The target is the ribosomal protein/NADH dehydrogenase domain-containing protein from Malassezia.

Target sequence: MSSVLSKAFPAVVKEIRLHLSPTGTGSAGARKFLETNYKTIKQNNPNLPFLVREAEKTPARLIMRMERGAERDVDINALEPRAIEKKIAELLK

Starting nanobody, numbered sequentially along its chain: QVQLVESGGGLVQAGGSLRLSCTASGRTSSIATMAWFRQAPGKEREFLATVEWDLGRTYYMDSVKGRFTISRDKGKNTVYLQMDSLKPEDTAVYYCTAEVEDDPDPTYWGQGTQVTVSS

The two are predicted to dock like this:
């Protein structure tokens, strides 16, 4: 099964927001996930906003805005990068 | 609404350098990121680099890492792309983009600036 990140996300996905701490240990996996995958996500989804918000003491969280304003979100605090990828795949189903 | 205007493109010999600029105007207070893409004739649009507007974290496509540097000047609402060690393969139209928070259509594109690298 290829990575969910290797292809464009479904058109129903209108925006992804990623909230995390620049320094907190609970965001270390999210920071690593970004370092590894941001370029691929943007390359495969040039018109999909991928908004990264960093603030001190912010728990890592990923939010997906879908068509008609619906939002799905998931707690990714303390998750390793591959687990974050799996959570993204789950949100897309 | 945000308007983006690129400048700094042109003709340069291989091995040379160019600095692209992109200035945002309009409702710029909610800009979250700015980025550069390029598109060569007959090819798909390619992501190059992004800078986060507030904290300045940068992300680069591997093909340009080490040769291209993205930076921003928040006071001028301007993002830059410093391009060094240019190769003929870098010939393309270069596009600036901005992603704006709290916008139903959050991605804005400039009209592009041509960069031509001769051998």
């Amino acid at each position: 099964m290829s990575s969910v990140l290797s292809k464009a996300f479904p058109a129903v996905v209108k925006e992804i927001r990623l909230h995390l701490s620049p320094t907190g240990t609970g965001s270390a996996g999210a920071r690593k996930f970004l370092e590894t995958n941001y370029k691929t996500i943007k390359q495969n989804n040039p018109n999909l906003p991928f908004l990264v918000r960093e603030a001190e003491k912010t728990p890592a969280r990923l939010i997906m805005r879908m068509e008609r304003g619906a939002e799905r979100d998931v707690d990714i605090n303390a998750l390793e990068p591959r687990a974050i990828e799996k959570k993204i795949a789950e949100l897309l189903k | 609404q945000v308007q983006l205007v690129e400048s700094g493109g042109g003709l340069v010999q291989a091995g040379g350098s160019l600095r692209l600029s992109c200035t945002a105007s309009g409702r710029t207070s909610s800009i979250a990121t700015m980025a550069w893409f390029r598109q060569a004739p007959g090819k798909e649009r390619e992501f190059l680099a992004t800078v986060e507007w507030d904290l300045g974290r940068t992300y680069y496509m591997d093909s340009v890492k080490g040769r291209f540097t993205i930076s921003r000047d928040k006071g001028k609402n301007t993002v830059y792309l410093q391009m060094d060690s240019l190769k003929p393969e870098d010939t393309a139209v270069y596009y600036c983009t901005a992603e704006v928070e709290d916008d139903p259509d959050p991605t804005y594109w400039g009209q592009g600036t041509q960069v031509t690298v001769s051998s």

Every structure and binding effect described here is predicted by computation, not measured.

Problem: What does E52Q, in the binder's CDR2, do to the starting design?

Solution: Predicted binding is improved. The glutamate rested against target V52, close to the like charge of target E54. Glutamine keeps the packing, sheds the charge, and hydrogen bonds to the target's Y38 and the backbone of its F50 and V52. A neutral amide probably suits this acidic neighborhood better. This design becomes the running best.

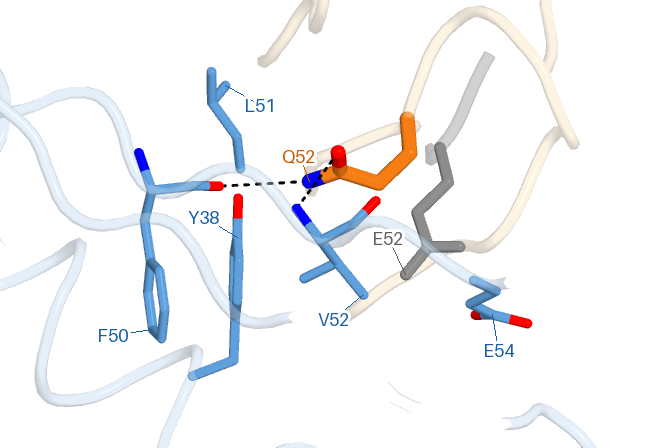
E52Q near target Y38, F50, V52 and E54, with the old side chain gray, the new one orange and target residues blue. The close-ups each come from a single predicted structure, whose polar contacts are dashed; the text counts only contacts that most of the models share.

Problem: How does the running best respond to Q52S together with E101Y in CDR3?

Solution: Predicted binding is essentially unchanged. Serine loses the glutamine's contacts, and tyrosine lies against target R53 where glutamate formed a salt bridge. Elsewhere, binder L55 gains target P22, while binder T107 releases target N47. The contacts do not explain why these losses cost so little. Neither replacement is kept.

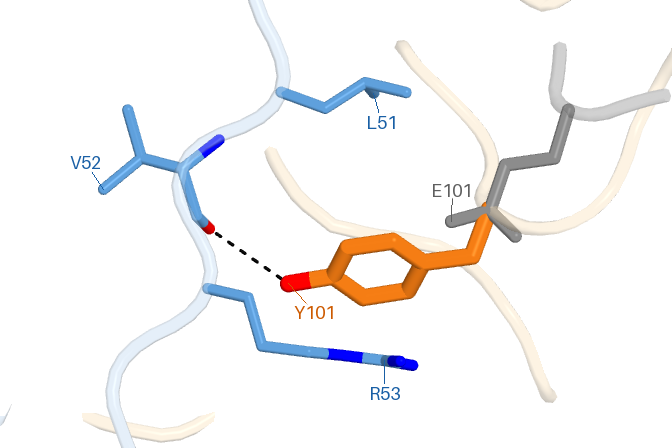
E101Y beside target L51, V52 and R53.

Problem: What happens when T50L and R57N are combined in CDR2?

Solution: Predicted affinity decreases sharply, and the binder cannot be placed reliably. Its T50 had hydrogen bonded to target Y38, and its R57 had formed a salt bridge with target E54. Leucine lacks the hydroxyl and asparagine the charge, so either could be responsible. Both are dropped.

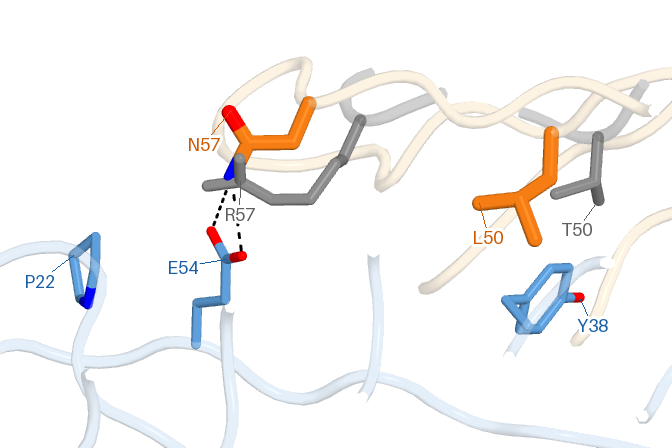
T50L and R57N with target P22, Y38 and E54.

Problem: What about pairing R57V with E99D in CDR3?

Solution: This is a far poorer predicted binder, with no dependable bound structure, and it is discarded. Valine cannot keep the salt bridge to target E54. Aspartate retains the charge that binder E99 presented to target K42, but with less reach. This design alone cannot separate the two effects.

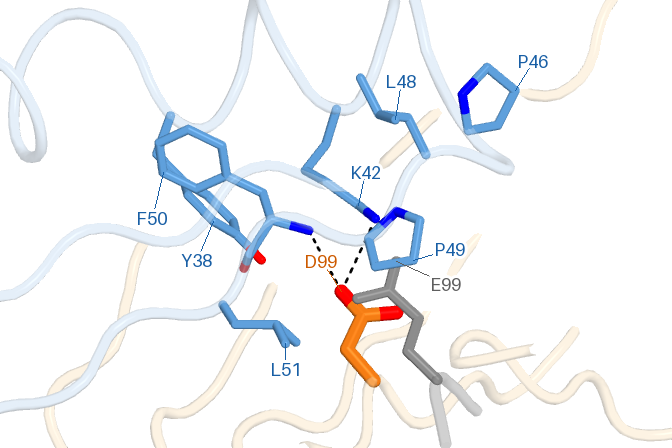
E99D among target K42, P49, F50 and L51.

Problem: How does R57L fare alongside P106K in CDR3?

Solution: Predicted binding is greatly reduced, leaving the complex uncertain and the running best as it was. The pair removes both the arginine's salt bridge and a proline that sat against target P49. Three designs lacking binder R57 now point to its importance, although each carries a second replacement.

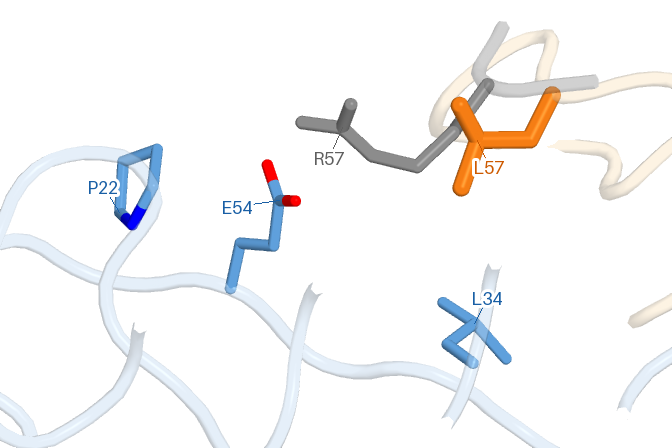
R57L near target P22, L34 and E54.

Problem: What does T50V do by itself?

Solution: The modelled interface deteriorates. Valine has nearly the shape of threonine and still touches target Y38, but cannot hydrogen bond to it. The binder shifts, gaining CDR2 contacts with target P22, R53 and E54, while its framework residues R45 and F47 lose backbone hydrogen bonds to target Q43. The hydroxyl seems to help seat the binder, and T50 stays.

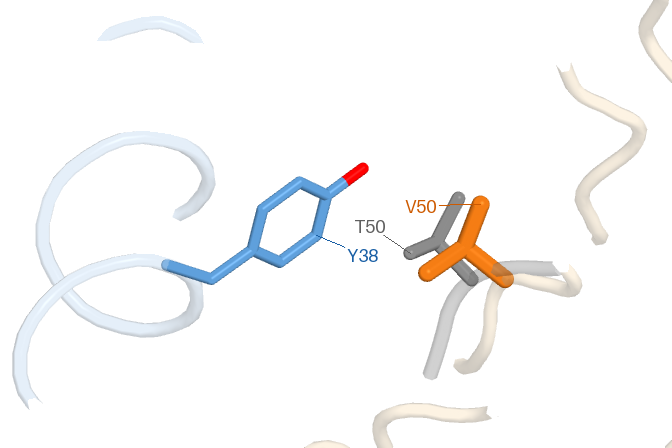
T50V next to target Y38.

Problem: What follows from Y59K in CDR2?

Solution: It is predicted to be very harmful and is not kept. The tyrosine lay against L34 and Y38 on a target helix. No trustworthy arrangement emerges with lysine, but a flexible, charged chain is plausibly a poor substitute for a ring on this largely nonpolar patch.

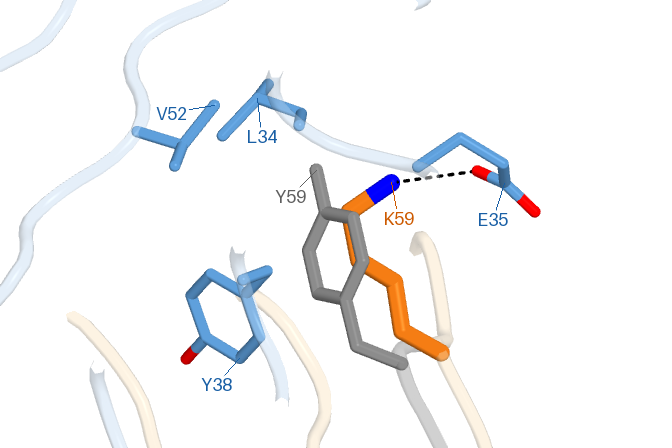
Y59K with target L34, E35, Y38 and V52.

Problem: How does L55F, also in CDR2, affect the interface?

Solution: Predicted affinity increases. Leucine leaned on target E54, whereas phenylalanine spans both P22 and E54 of the target, and aromatic rings often pair well with proline. Binder R57 also gains a hydrogen bond to the backbone of target P22. The gains apparently outweigh contacts lost at target P46 and N47. The running best now carries E52Q and L55F.

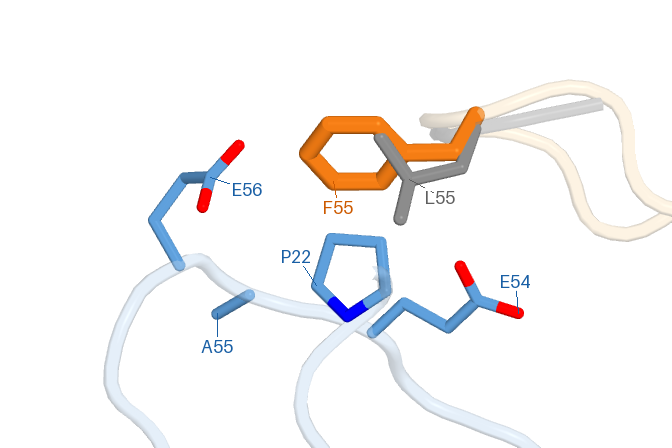
L55F near target P22 and E54, with the old binder laid onto the new pose.

Problem: What is the effect of D54N at the neighboring binder position?

Solution: Predicted binding is reduced. The aspartate formed a salt bridge with target R53, while asparagine only grazes target E54. Since the two side chains are similar in size, the missing charge is the likely cause. The binder keeps D54.

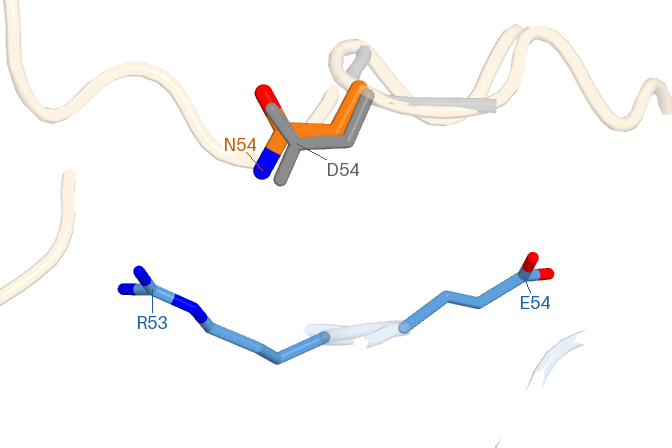
D54N beside target R53 and E54.

Problem: Where does D105G, in CDR3, leave the design?

Solution: The replacement is predicted to be harmless, with no clear benefit. Aspartate had no lasting target contact, and glycine merely brushes target P49. Changes elsewhere may cancel: binder T107 regains hydrogen bonds to target N47, while binder R57 loses its bond to target P22. The running best stands.

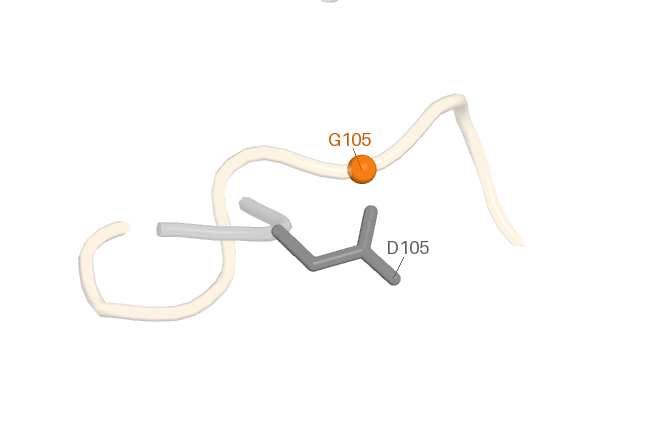
D105G, with no target residue close enough to be drawn.

Problem: What if Y59K is accompanied by V100S in CDR3?

Solution: Predicted affinity decreases steeply, and no bound position can be assigned with confidence. Binder V100 made only glancing contact with target L51. Because Y59K alone has a similar effect, losing the ring is probably explanation enough. The pair is set aside.

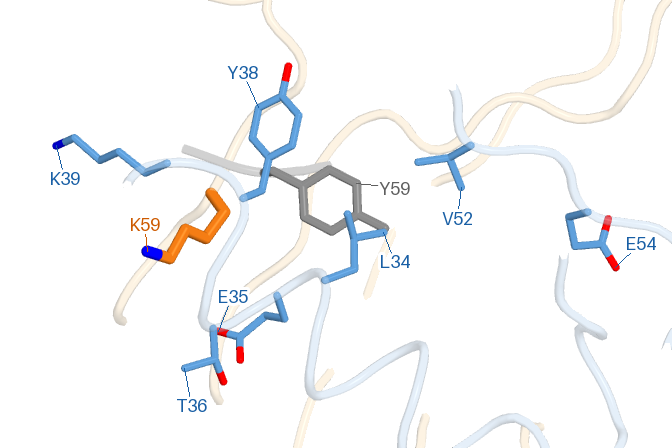
Y59K among target L34, E35, Y38 and K39.

Problem: How does the binder's CDR3 take E101L?

Solution: Predicted binding stays about level. Glutamate offered a salt bridge to target R53 and a hydrogen bond to target H19. Leucine gives up both but still nestles against target L51 and R53, and the backbone of binder P104 gains a hydrogen bond to target R65. As E101Y also suggests, charge seems dispensable here. The running best retains E101.

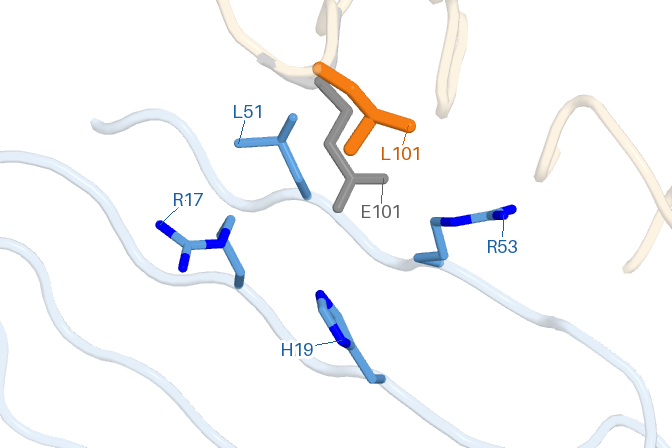
E101L with target H19, L51 and R53.

Problem: What comes of making D54E and Y59F together in CDR2?

Solution: The result is a poorer predicted binder, and neither is adopted. The longer glutamate loses the salt bridge to target R53 despite keeping its charge. Phenylalanine preserves the packing against target L34 and Y38 and adds target E35. The lost bridge is a plausible cause, echoing D54N, but the missing tyrosine hydroxyl could also matter.

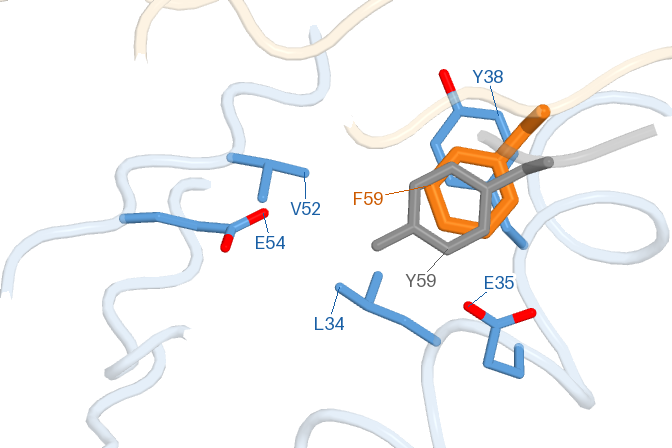
Y59F beside target L34, E35 and Y38.

Problem: What does P104T do in CDR3?

Solution: Predicted affinity hardly moves. Proline and threonine both scarcely reach target R65, so this side chain probably contributes little. P104 remains in the binder.

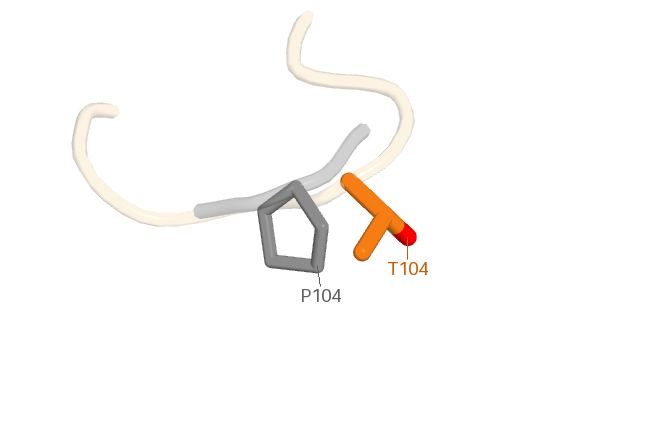
P104T, with no target residue near enough to show.

Problem: How does the design fare with E99L?

Solution: The modelled interface deteriorates badly. Leucine still meets target P49 and L51, but the salt bridge to target K42 disappears. Binder F37 also loses contact with that lysine, and binder T50 loses its hydrogen bond to target Y38. Packing apparently cannot stand in for an acid here, and the replacement is rejected.

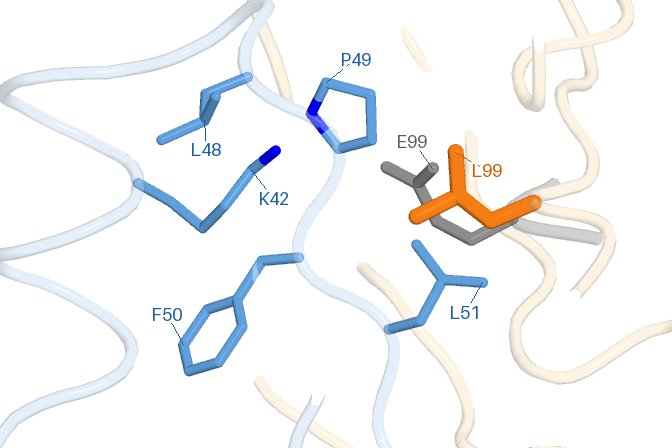
E99L near target K42, P49 and L51.

Problem: What happens when E99D is combined with D105G?

Solution: The pair is predicted to be helpful, and both join the running best. Aspartate keeps the salt bridge to target K42 and adds a hydrogen bond to the backbone of target F50. Binder D54, P104 and T107 gain hydrogen bonds to target E54, R65 and N47 respectively, though some CDR3 packing is lost. D105G alone changes little, so the shorter acid probably drives the gain, perhaps with help from the flexible glycine. This also casts suspicion on R57V in its earlier pairing with E99D.

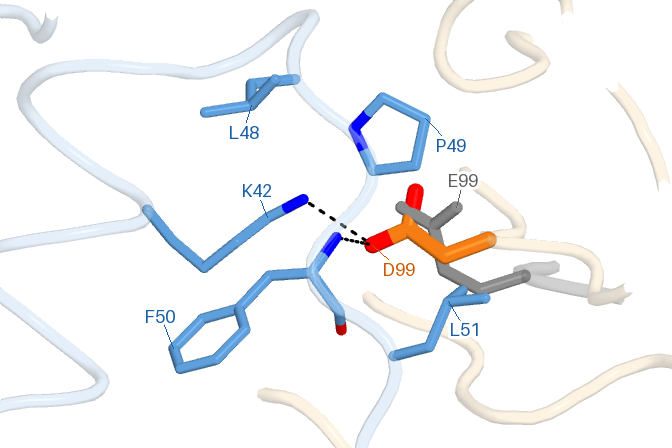
E99D with target K42, P49 and F50.

Problem: What is the result of V100I together with G105D, which restores that aspartate?

Solution: Predicted binding is reduced, so the running best holds. Valine skimmed target E15 and L51, and isoleucine skims only the latter. Aspartate loses the glycine's faint touch on target P49, while binder E101 regains packing against target R53. These small changes do not explain the outcome, and neither replacement can be singled out.

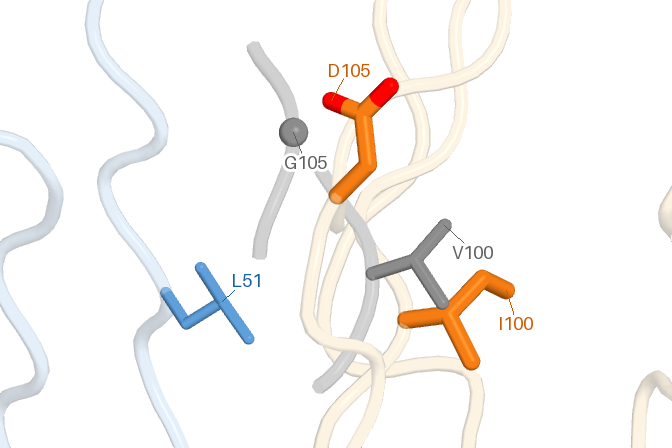
V100I and G105D with target L51.

The overall best design carries E52Q, L55F, E99D and D105G. It is a far better predicted binder than the start, and its interface is modelled with confidence.

Final sequence: QVQLVESGGGLVQAGGSLRLSCTASGRTSSIATMAWFRQAPGKEREFLATVQWDFGRTYYMDSVKGRFTISRDKGKNTVYLQMDSLKPEDTAVYYCTADVEDDPGPTYWGQGTQVTVSS

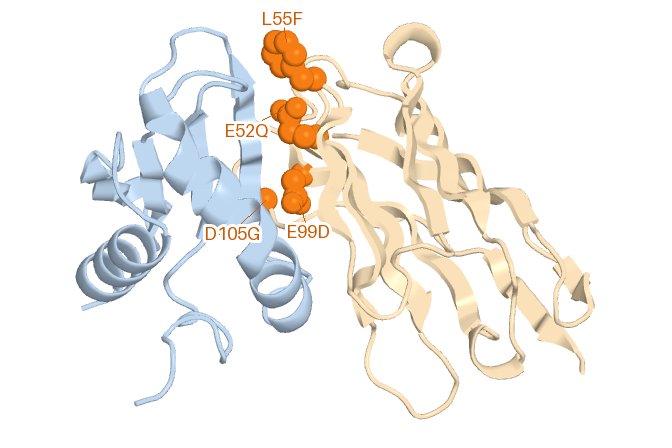
The whole final complex, with the target pale blue, the binder pale orange and side chains that differ from the start as orange spheres.

Against this target, the predictions favor well-placed charges: an acid at binder position 99 for target K42, best as aspartate alongside binder G105; aspartate at 54 for target R53; and probably arginine at 57 for target E54. Elsewhere in CDR2, they favor threonine's hydroxyl at 50 for target Y38, neutral glutamine at 52 for the target's strand backbone, and aromatic rings at 55 for target P22 and at 59 for target L34 and Y38. Binder framework residues F37, R45, F47, M61, D62 and W109 contact the target between Y38 and N47, though no design tests them.

Binder positions 101 and 104 appear tolerant. The predictions argue against removing the charge at 54 or 99, losing the hydroxyl at 50, or putting lysine at 59. Less certainly, because these come only in pairs, they also disfavor replacing the binder's R57, combining D54E with Y59F, and combining V100I with G105D.